User: The target is a DUF86 domain-containing protein from Pseudomonadota.

Target sequence: MDKRQRALPLLLADITGAAREIADYVSVGREAFLADRMRQRAVIQCFEVIGEATKKLPDDFRSAHRQLPWRAMAAFRDKLIHDYFEVDLALVWTTASREIAAMLPELERLSSIPDLKKDA

Starting minibinder sequence: SPSPAEKALKNYMDKYNEAVDKLEKKIEEAEGEEEKKKLEKKLFDLKPKRLAGLPGLLRALAEEREEEEEQ

Predicted complex (target, then binder):
């Protein structure tokens, strides 16, 4: 009840923060990204944060903001790692450098909405 | 009234969300693991086909809002 509404700003902060980190990690360019295993792992960790936080978003919030592909965001990690030891690095790069970067301004806007912090 | 970028983004995402909603309903109604796995694979593959234009639309929206703030 109150716990879910208080958690919403924190969930959005986690998503937005992880998206900012991804943007920073890919700013080095495709070649540098593909050569840097630590950077790749950090980005995948950020996708896991985004996915887990998105799954915890209230259904009514996601339904009210369908300009973002919440279903796809919830599954980011699963789509980028096809089994236990295969990472699709080309897909990781494209998702991180194009999709996440494009979503970031809207994520920032949603994270700033005052009514998200209002108790019921 | 919605701006051009807002309308374009809404129209685009309505089509994607409709496709997702239909597949999710079929998965919920599926009567067997084989049919369910088939449908889940379709849902899994849907993103590459339906979201390729999303970055451009989100960028256009952000640019519209920046222009409005500069007034």
């Amino acid at each position: 009840m109150d716990k879910r509404q208080r958690a919403l700003p924190l969930l959005l902060a986690d998503i937005t923060g992880a998206a900012r980190e991804i943007a920073d990690y890919v700013s080095v360019g495709r070649e540098a990204f593909l050569a840097d295993r630590m950077r790749q792992r950090a980005v995948i960790q950020c996708f896991e944060v985004i996915g887990e936080a998105t799954k915890k978003l209230p259904d009514d919030f996601r339904s009210a903001h369908r300009q973002l592909p919440w279903r796809a965001m919830a599954a980011f990690r699963d789509k980028l790692i096809h089994d236990y030891f295969e990472v699709d690095l080309a897909l990781v790069w494209t998702t991180a450098s194009r999709e996440i970067a494009a979503m970031l301004p809207e994520l920032e806007r949603l994270s700033s909405i005052p009514d998200l912090k209002k108790d019921a | 009234s919605p701006s051009p970028a807002e309308k374009a983004l809404k129209n685009y995402m309505d089509k994607y969300n409709e496709a997702v909603d239909k597949l999710e309903k079929k998965i919920e109604e599926a009567e067997g693991e084989e049919e369910k796995k088939k449908l889940e694979k379709k849902l899994f593959d849907l993103k590459p086909k339906r979201l390729a234009g999303l970055p451009g639309l989100l960028r256009a929206l952000a640019e519209e809002r920046e222009e409005e703030e500069e007034q």

All structures and binding outcomes here are computational estimates, and none has been measured.

The first mutant carries D21S, F44K, A52L and L54K. Binder Asp21 forms a salt bridge with target Arg66, while Phe44, Ala52 and Leu54 meet target Lys79, Arg98 (faintly) and Pro69. Is it expected to enhance or reduce affinity?

Expert: It is expected to reduce affinity, and no reliable binding pose emerges. Losing the salt bridge and putting lysines at two packing positions may both contribute.

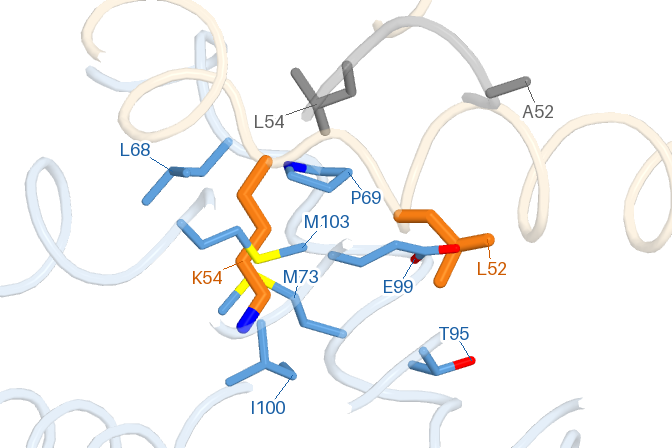
L54K and A52L overlaid on the earlier pose near target Pro69 and Glu99, with old side chains gray, new ones orange and target residues blue. Dashes in these pictures mark polar contacts in a single prediction; the text counts only contacts that most of the models share.

User: Binder Leu58 packs against target Ala102 and Met103, and binder Arg65 pairs with target Glu106 while resting on Arg109. Do L58I and R65K reduce affinity?

Expert: Yes, predicted affinity falls, and the binder's placement is uncertain. Both edits are conservative, suggesting that exact shape or reach matters at one or both positions.

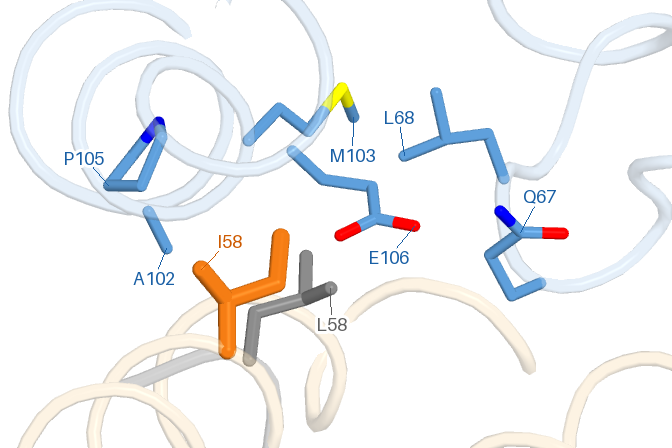
L58I overlaid near target Ala102 and Met103.

User: Are K26E and R65E harmful or helpful? Binder Lys26 has no lasting target contact, whereas Arg65 pairs with target Glu106.

Expert: Harmful, in the prediction, with no dependable pose. Glutamate at 65 probably turns attraction to target Glu106 into repulsion.

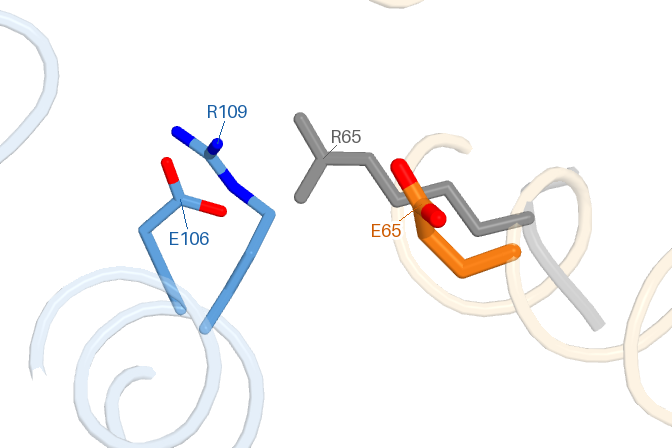
R65E overlaid near target Glu106 and Arg109.

User: Binder Glu24 forms a salt bridge with target Arg71, and binder Ala62 rests on target Pro105. Would E24T and A62I be worth keeping?

Expert: No, modelled binding declines, and the new contacts are unclear. Threonine cannot supply the charge pair, and branched isoleucine may fit awkwardly against the proline.

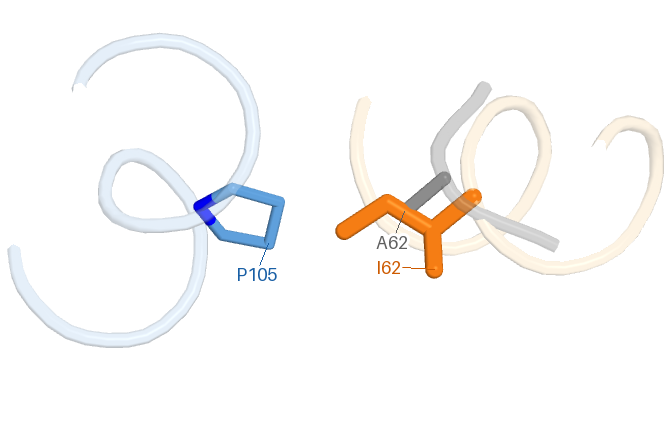
A62I overlaid near target Pro105.

User: Should P2E, F44L, L58A and R65E raise or lower affinity? Binder Pro2 has no steady partner, Phe44 touches target Lys79, Leu58 covers target Ala102 and Met103, and Arg65 pairs with target Glu106.

Expert: They are expected to lower it. No trustworthy pose emerges, but shrinking Leu58 and reversing the charge at 65 are plausible causes.

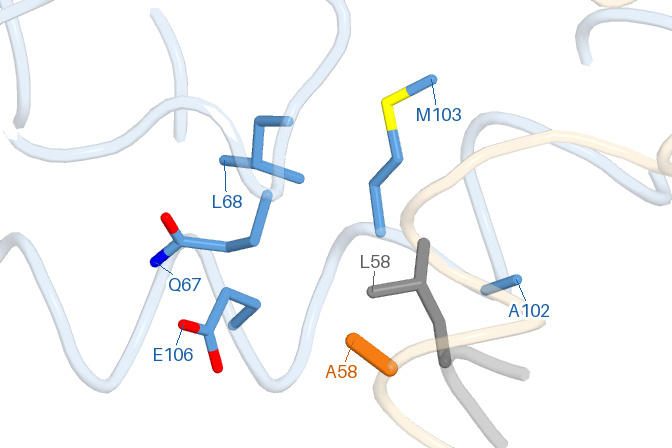
L58A overlaid near target Ala102 and Met103.

User: Binder Tyr16 grazes target Pro69 and Ala72, and binder Arg65 meets target Glu106 and Arg109. Do Y16V and R65W reduce affinity?

Expert: Yes, computed affinity decreases, leaving the pose unresolved. Tryptophan offers bulk without positive charge, so the missing salt bridge may be responsible.

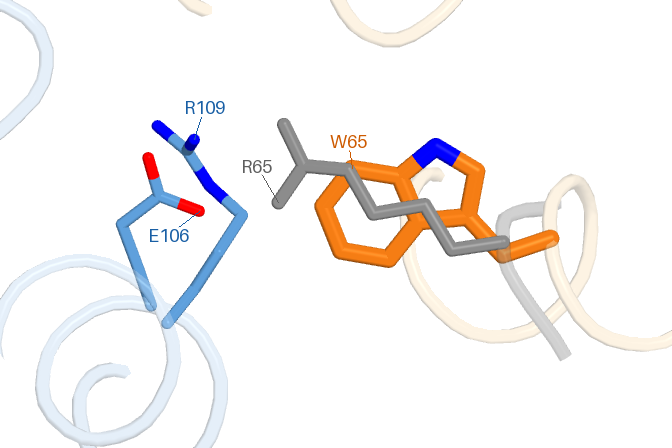
R65W overlaid near target Glu106 and Arg109.

User: Are E24D and R59E harmful or helpful? Binder Glu24 pairs with target Arg71, while binder Arg59 makes no consistent contact.

Expert: Very helpful, according to the prediction, and this mutant becomes the working design. Asp24 keeps the salt bridge with a shorter side chain, and Glu59 brushes target Ala102. The shorter acid may hold its partner with less flexibility, but these contacts hardly explain so large a gain, and neither edit can be credited alone.

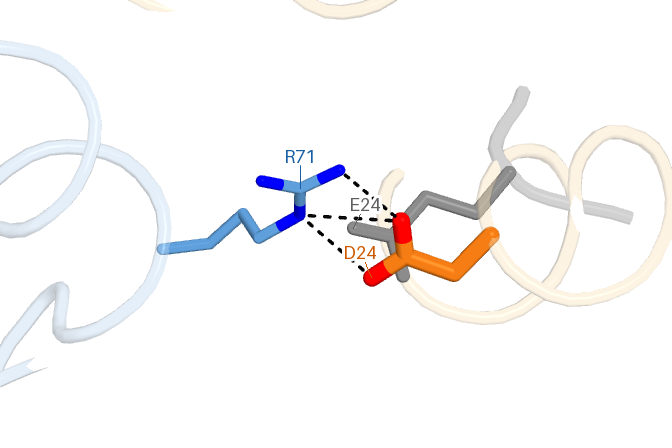
E24D beside target Arg71.

User: Would P48M and P55A be worth adding? Binder Pro48 has no steady contact, and Pro55 sits against target Arg98, Glu99 and Ala102.

Expert: No, predicted binding drops sharply from the working design. Replacing two prolines could reshape the binder's second helix, but without a reliable pose the cause stays open.

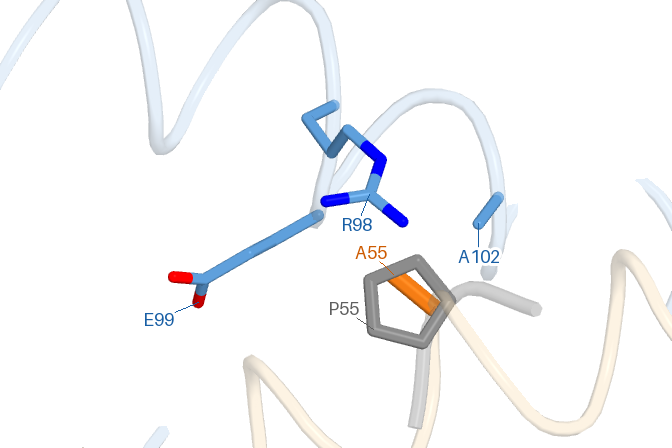
P55A overlaid near target Arg98, Glu99 and Ala102.

User: Binder Lys47 lies against target Ala72 and Phe76 and pairs with Glu99, while binder Pro55 meets target Arg98, Glu99 and Ala102. Are K47G and P55I expected to enhance or reduce affinity?

Expert: They are expected to reduce it greatly, with no convincing pose. Glycine removes side-chain packing and may loosen the helix, while isoleucine may crowd position 55.

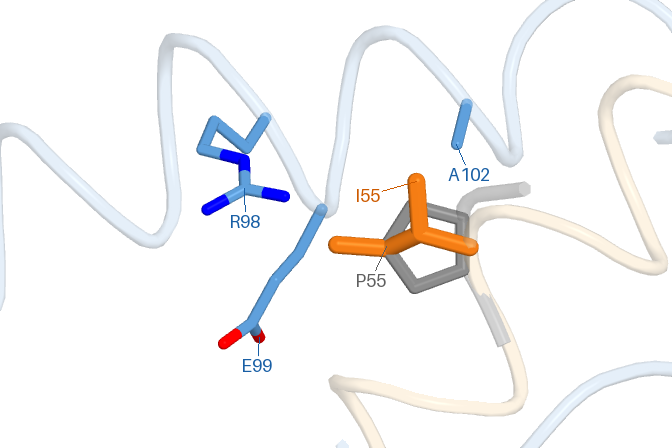
P55I beside target Arg98, Glu99 and Ala102.

User: Do N17D, D21L, F44Q and E59K reduce affinity? Binder Asn17 hydrogen-bonds to the backbone of target Arg66, whose side chain pairs with binder Asp21. Binder Phe44 touches target Lys79, and Glu59 grazes target Ala102.

Expert: Yes, modelled affinity falls steeply, and the placement is uncertain. Disturbing both polar links to Arg66 is one likely cost, and restoring positive charge at 59 could be another.

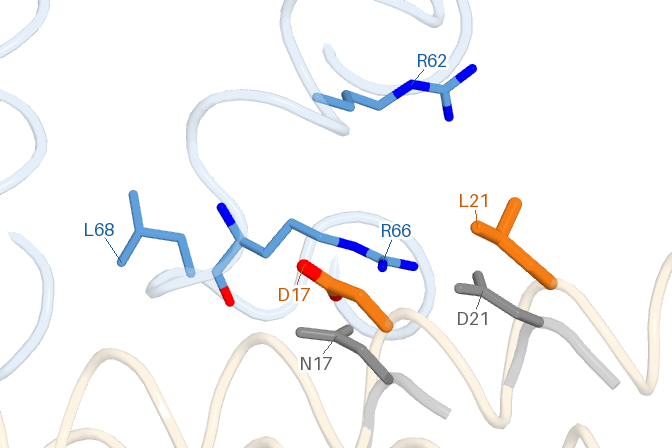
N17D and D21L overlaid near target Arg62, Arg66 and Leu68.

User: Binder Lys47 and Arg65 pair with target Glu99 and Glu106, respectively. Do K47R and R65E harm or help the complex?

Expert: They are predicted to harm it badly, and no clear pose results. Repulsion from Glu106 is again a suspect, though arginine's larger tip may also fit poorly at 47.

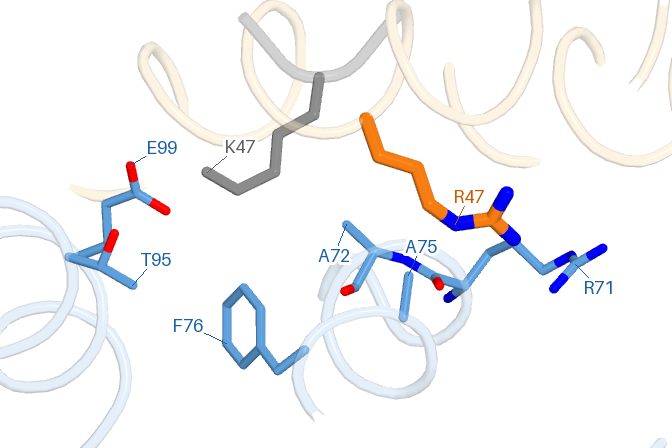
K47R overlaid near target Ala72, Phe76 and Glu99.

User: Would K47N and L58M be worth keeping? Binder Lys47 contacts target Ala72, Phe76 and Glu99, and binder Leu58 contacts target Leu68, Ala102 and Met103.

Expert: No, computed binding declines. Asn47 only skims Ala72, while Met58 keeps Ala102 and Met103 but trades Leu68 for target Glu106. Binder Asn17 also loses its hydrogen bond to target Arg66. That loss and the thinner packing at 47 may account for the decline.

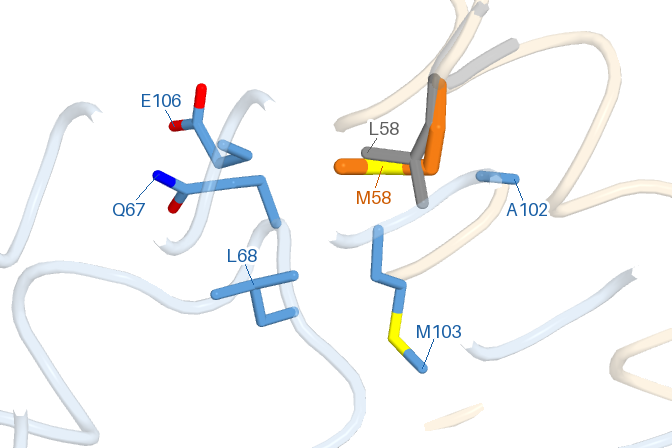
L58M beside target Ala102, Met103 and Glu106.

User: Binder Leu9 rests on target Gln67, and binder Arg65 meets target Glu106 and Arg109. Should L9R and R65L strengthen or weaken binding?

Expert: They are expected to weaken it considerably, with the pose in doubt. Leucine cannot form the salt bridge, and arginine at 9 may disrupt packing against the target's loop.

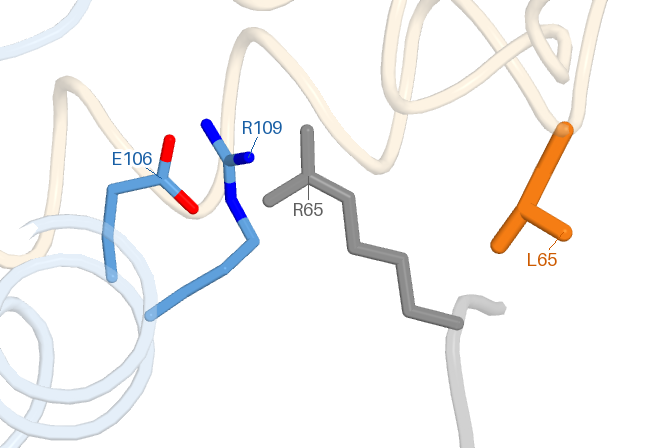
R65L overlaid near target Glu106 and Arg109.

User: Do N17L, D24E, K47E and L54K reduce affinity? Binder Asn17, Asp24, Lys47 and Leu54 engage target Arg66, Arg71, Glu99 and Pro69, respectively.

Expert: Yes, predicted affinity is far lower, and the contacts cannot be trusted. Possible causes include losing Asn17's hydrogen bond, placing an acid near Glu99 and pressing a charge against Pro69.

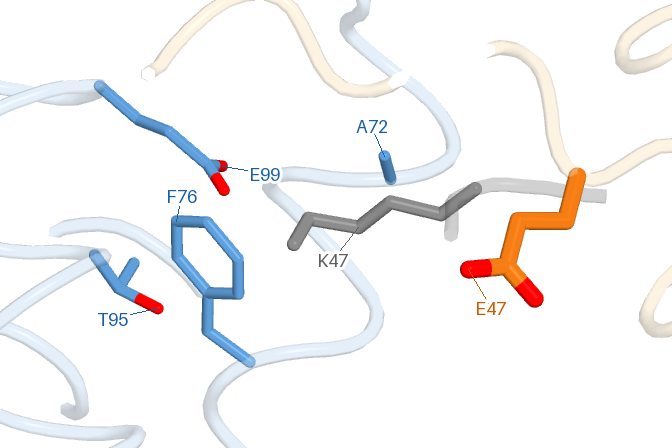
K47E overlaid near target Ala72, Phe76 and Glu99.

User: Are D21L and K47R harmful or helpful? Binder Asp21 pairs with target Arg66, and binder Lys47 touches target Ala72, Phe76 and Glu99.

Expert: Very harmful, as modelled, with no settled pose. Each mutant replacing Asp21 fares worse, which suggests its salt bridge matters, but K47R also recurs in a poorer mutant and may share the blame.

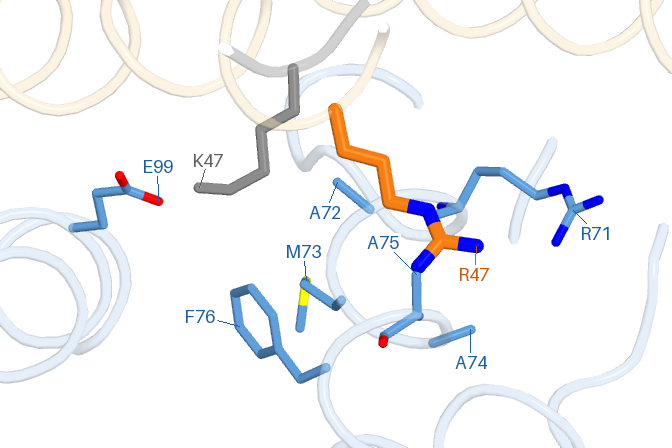
K47R overlaid near target Ala72, Ala75, Phe76 and Glu99.

User: Would L9A, Y16T, L58Y and A62L be worth adopting? Binder Leu9 touches target Gln67, Tyr16 grazes target Pro69 and Ala72, Leu58 covers target Leu68, Ala102 and Met103, and Ala62 meets target Pro105.

Expert: No, predicted binding is much weaker, and no credible pose appears. Tyrosine may be too large for Leu58's niche, while alanine at 9 probably gives up packing.

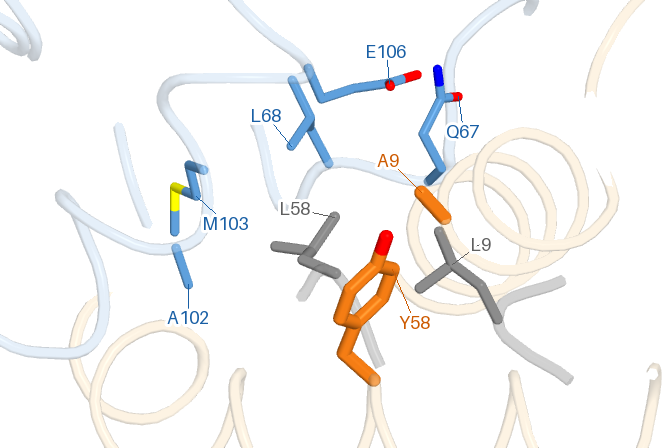
L58Y and L9A overlaid near target Gln67, Leu68 and Met103.

User: Are K47L, R50Q, P55A and A62Q expected to enhance or reduce affinity? Binder Lys47 contacts target Ala72, Phe76 and Glu99, Arg50 has no steady partner, Pro55 meets target Arg98, Glu99 and Ala102, and Ala62 touches target Pro105.

Expert: They are expected to enhance it greatly, and all four join the working design. Leu47 packs against target Ala72 without the former salt bridge, and Gln50 brushes target Pro69 and Ala72. Ala55 retains target Arg98 and Glu99, and Gln62 stays on target Pro105.

Elsewhere, binder Leu51 gains target Ala72 and Phe76, and binder Glu59 forms a salt bridge with target Arg98. Binder Phe44 and Leu58 lose touch with target Lys79 and Leu68, respectively. The second helix may settle into a better fit on this nonpolar patch, though no single edit can claim the gain.

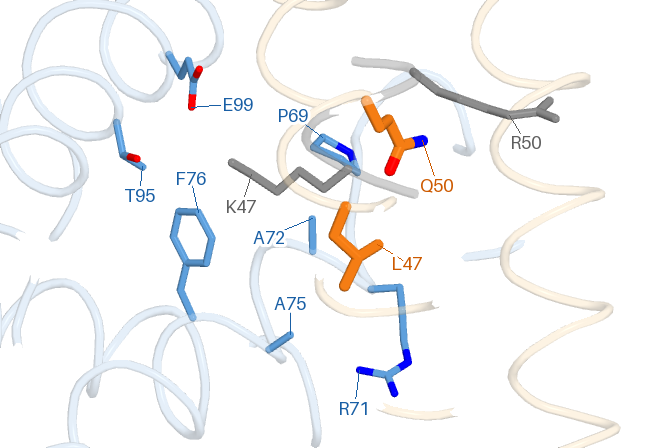
K47L and R50Q beside target Pro69, Ala72, Phe76 and Glu99.

User: Do L9S, V20D, Q50F and L51F reduce affinity? Binder Leu9 and Val20 rest on target Gln67 and Arg71, Gln50 grazes target Pro69 and Ala72, and Leu51 covers those two plus target Phe76.

Expert: Yes, computed affinity drops far below the working design's, with no dependable pose. Two phenylalanines may overcrowd the patch, while polar residues at 9 and 20 may weaken packing.

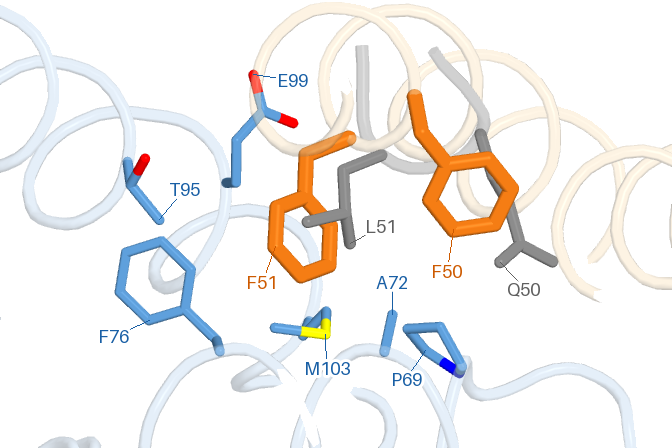
L51F and Q50F beside target Pro69, Ala72 and Phe76.

User: Which design is best overall?

Expert: The working design carrying E24D, K47L, R50Q, P55A, R59E and A62Q. It has a confidently modelled interface and is predicted to bind far better than the start.

Final sequence: SPSPAEKALKNYMDKYNEAVDKLDKKIEEAEGEEEKKKLEKKLFDLLPKQLAGLAGLLEALQEEREEEEEQ

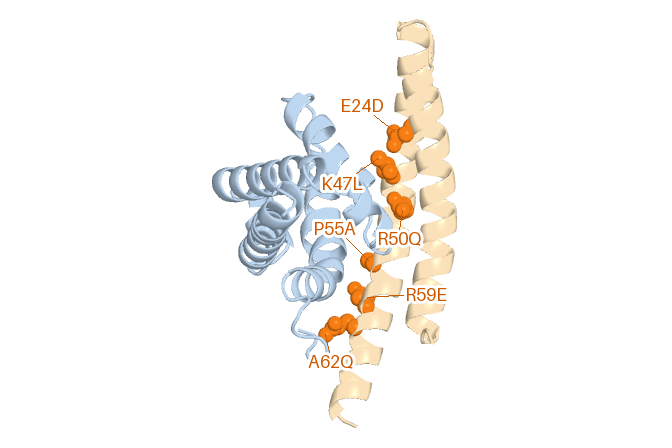
The whole final complex, with the target pale blue, the binder pale orange and side chains that differ from the start as orange spheres.

User: What does this target want from a binder?

Expert: The predictions favor a nonpolar center flanked by polar links. On the binder's first helix, Leu9 and Met13 cover the target loop from Gln67 to Pro69, and Val20 rests on target Arg71. Asn17 hydrogen-bonds to the backbone of target Arg66, while aspartates at 21 and 24 pair with target Arg66 and Arg71.

On the second helix, they favor leucines at 47, 51, 54 and 58, spread over target Pro69, Ala72, Phe76, Ala102 and Met103. Small Ala55 fits against target Arg98 and Glu99, Gln62 meets target Pro105, and Glu59 and Arg65 pair with target Arg98 and Glu106. The salt bridge to target Glu99 appears dispensable when the surrounding packing is good.

The predictions disfavor mutants that replace binder Asp21, Leu58 or Arg65, put lysine at 54, or add large aromatics to the center. These lessons come from combined edits, so context matters: P55A appears in both a much poorer and a much better mutant, and is favored only alongside Leu47, Gln50 and Gln62.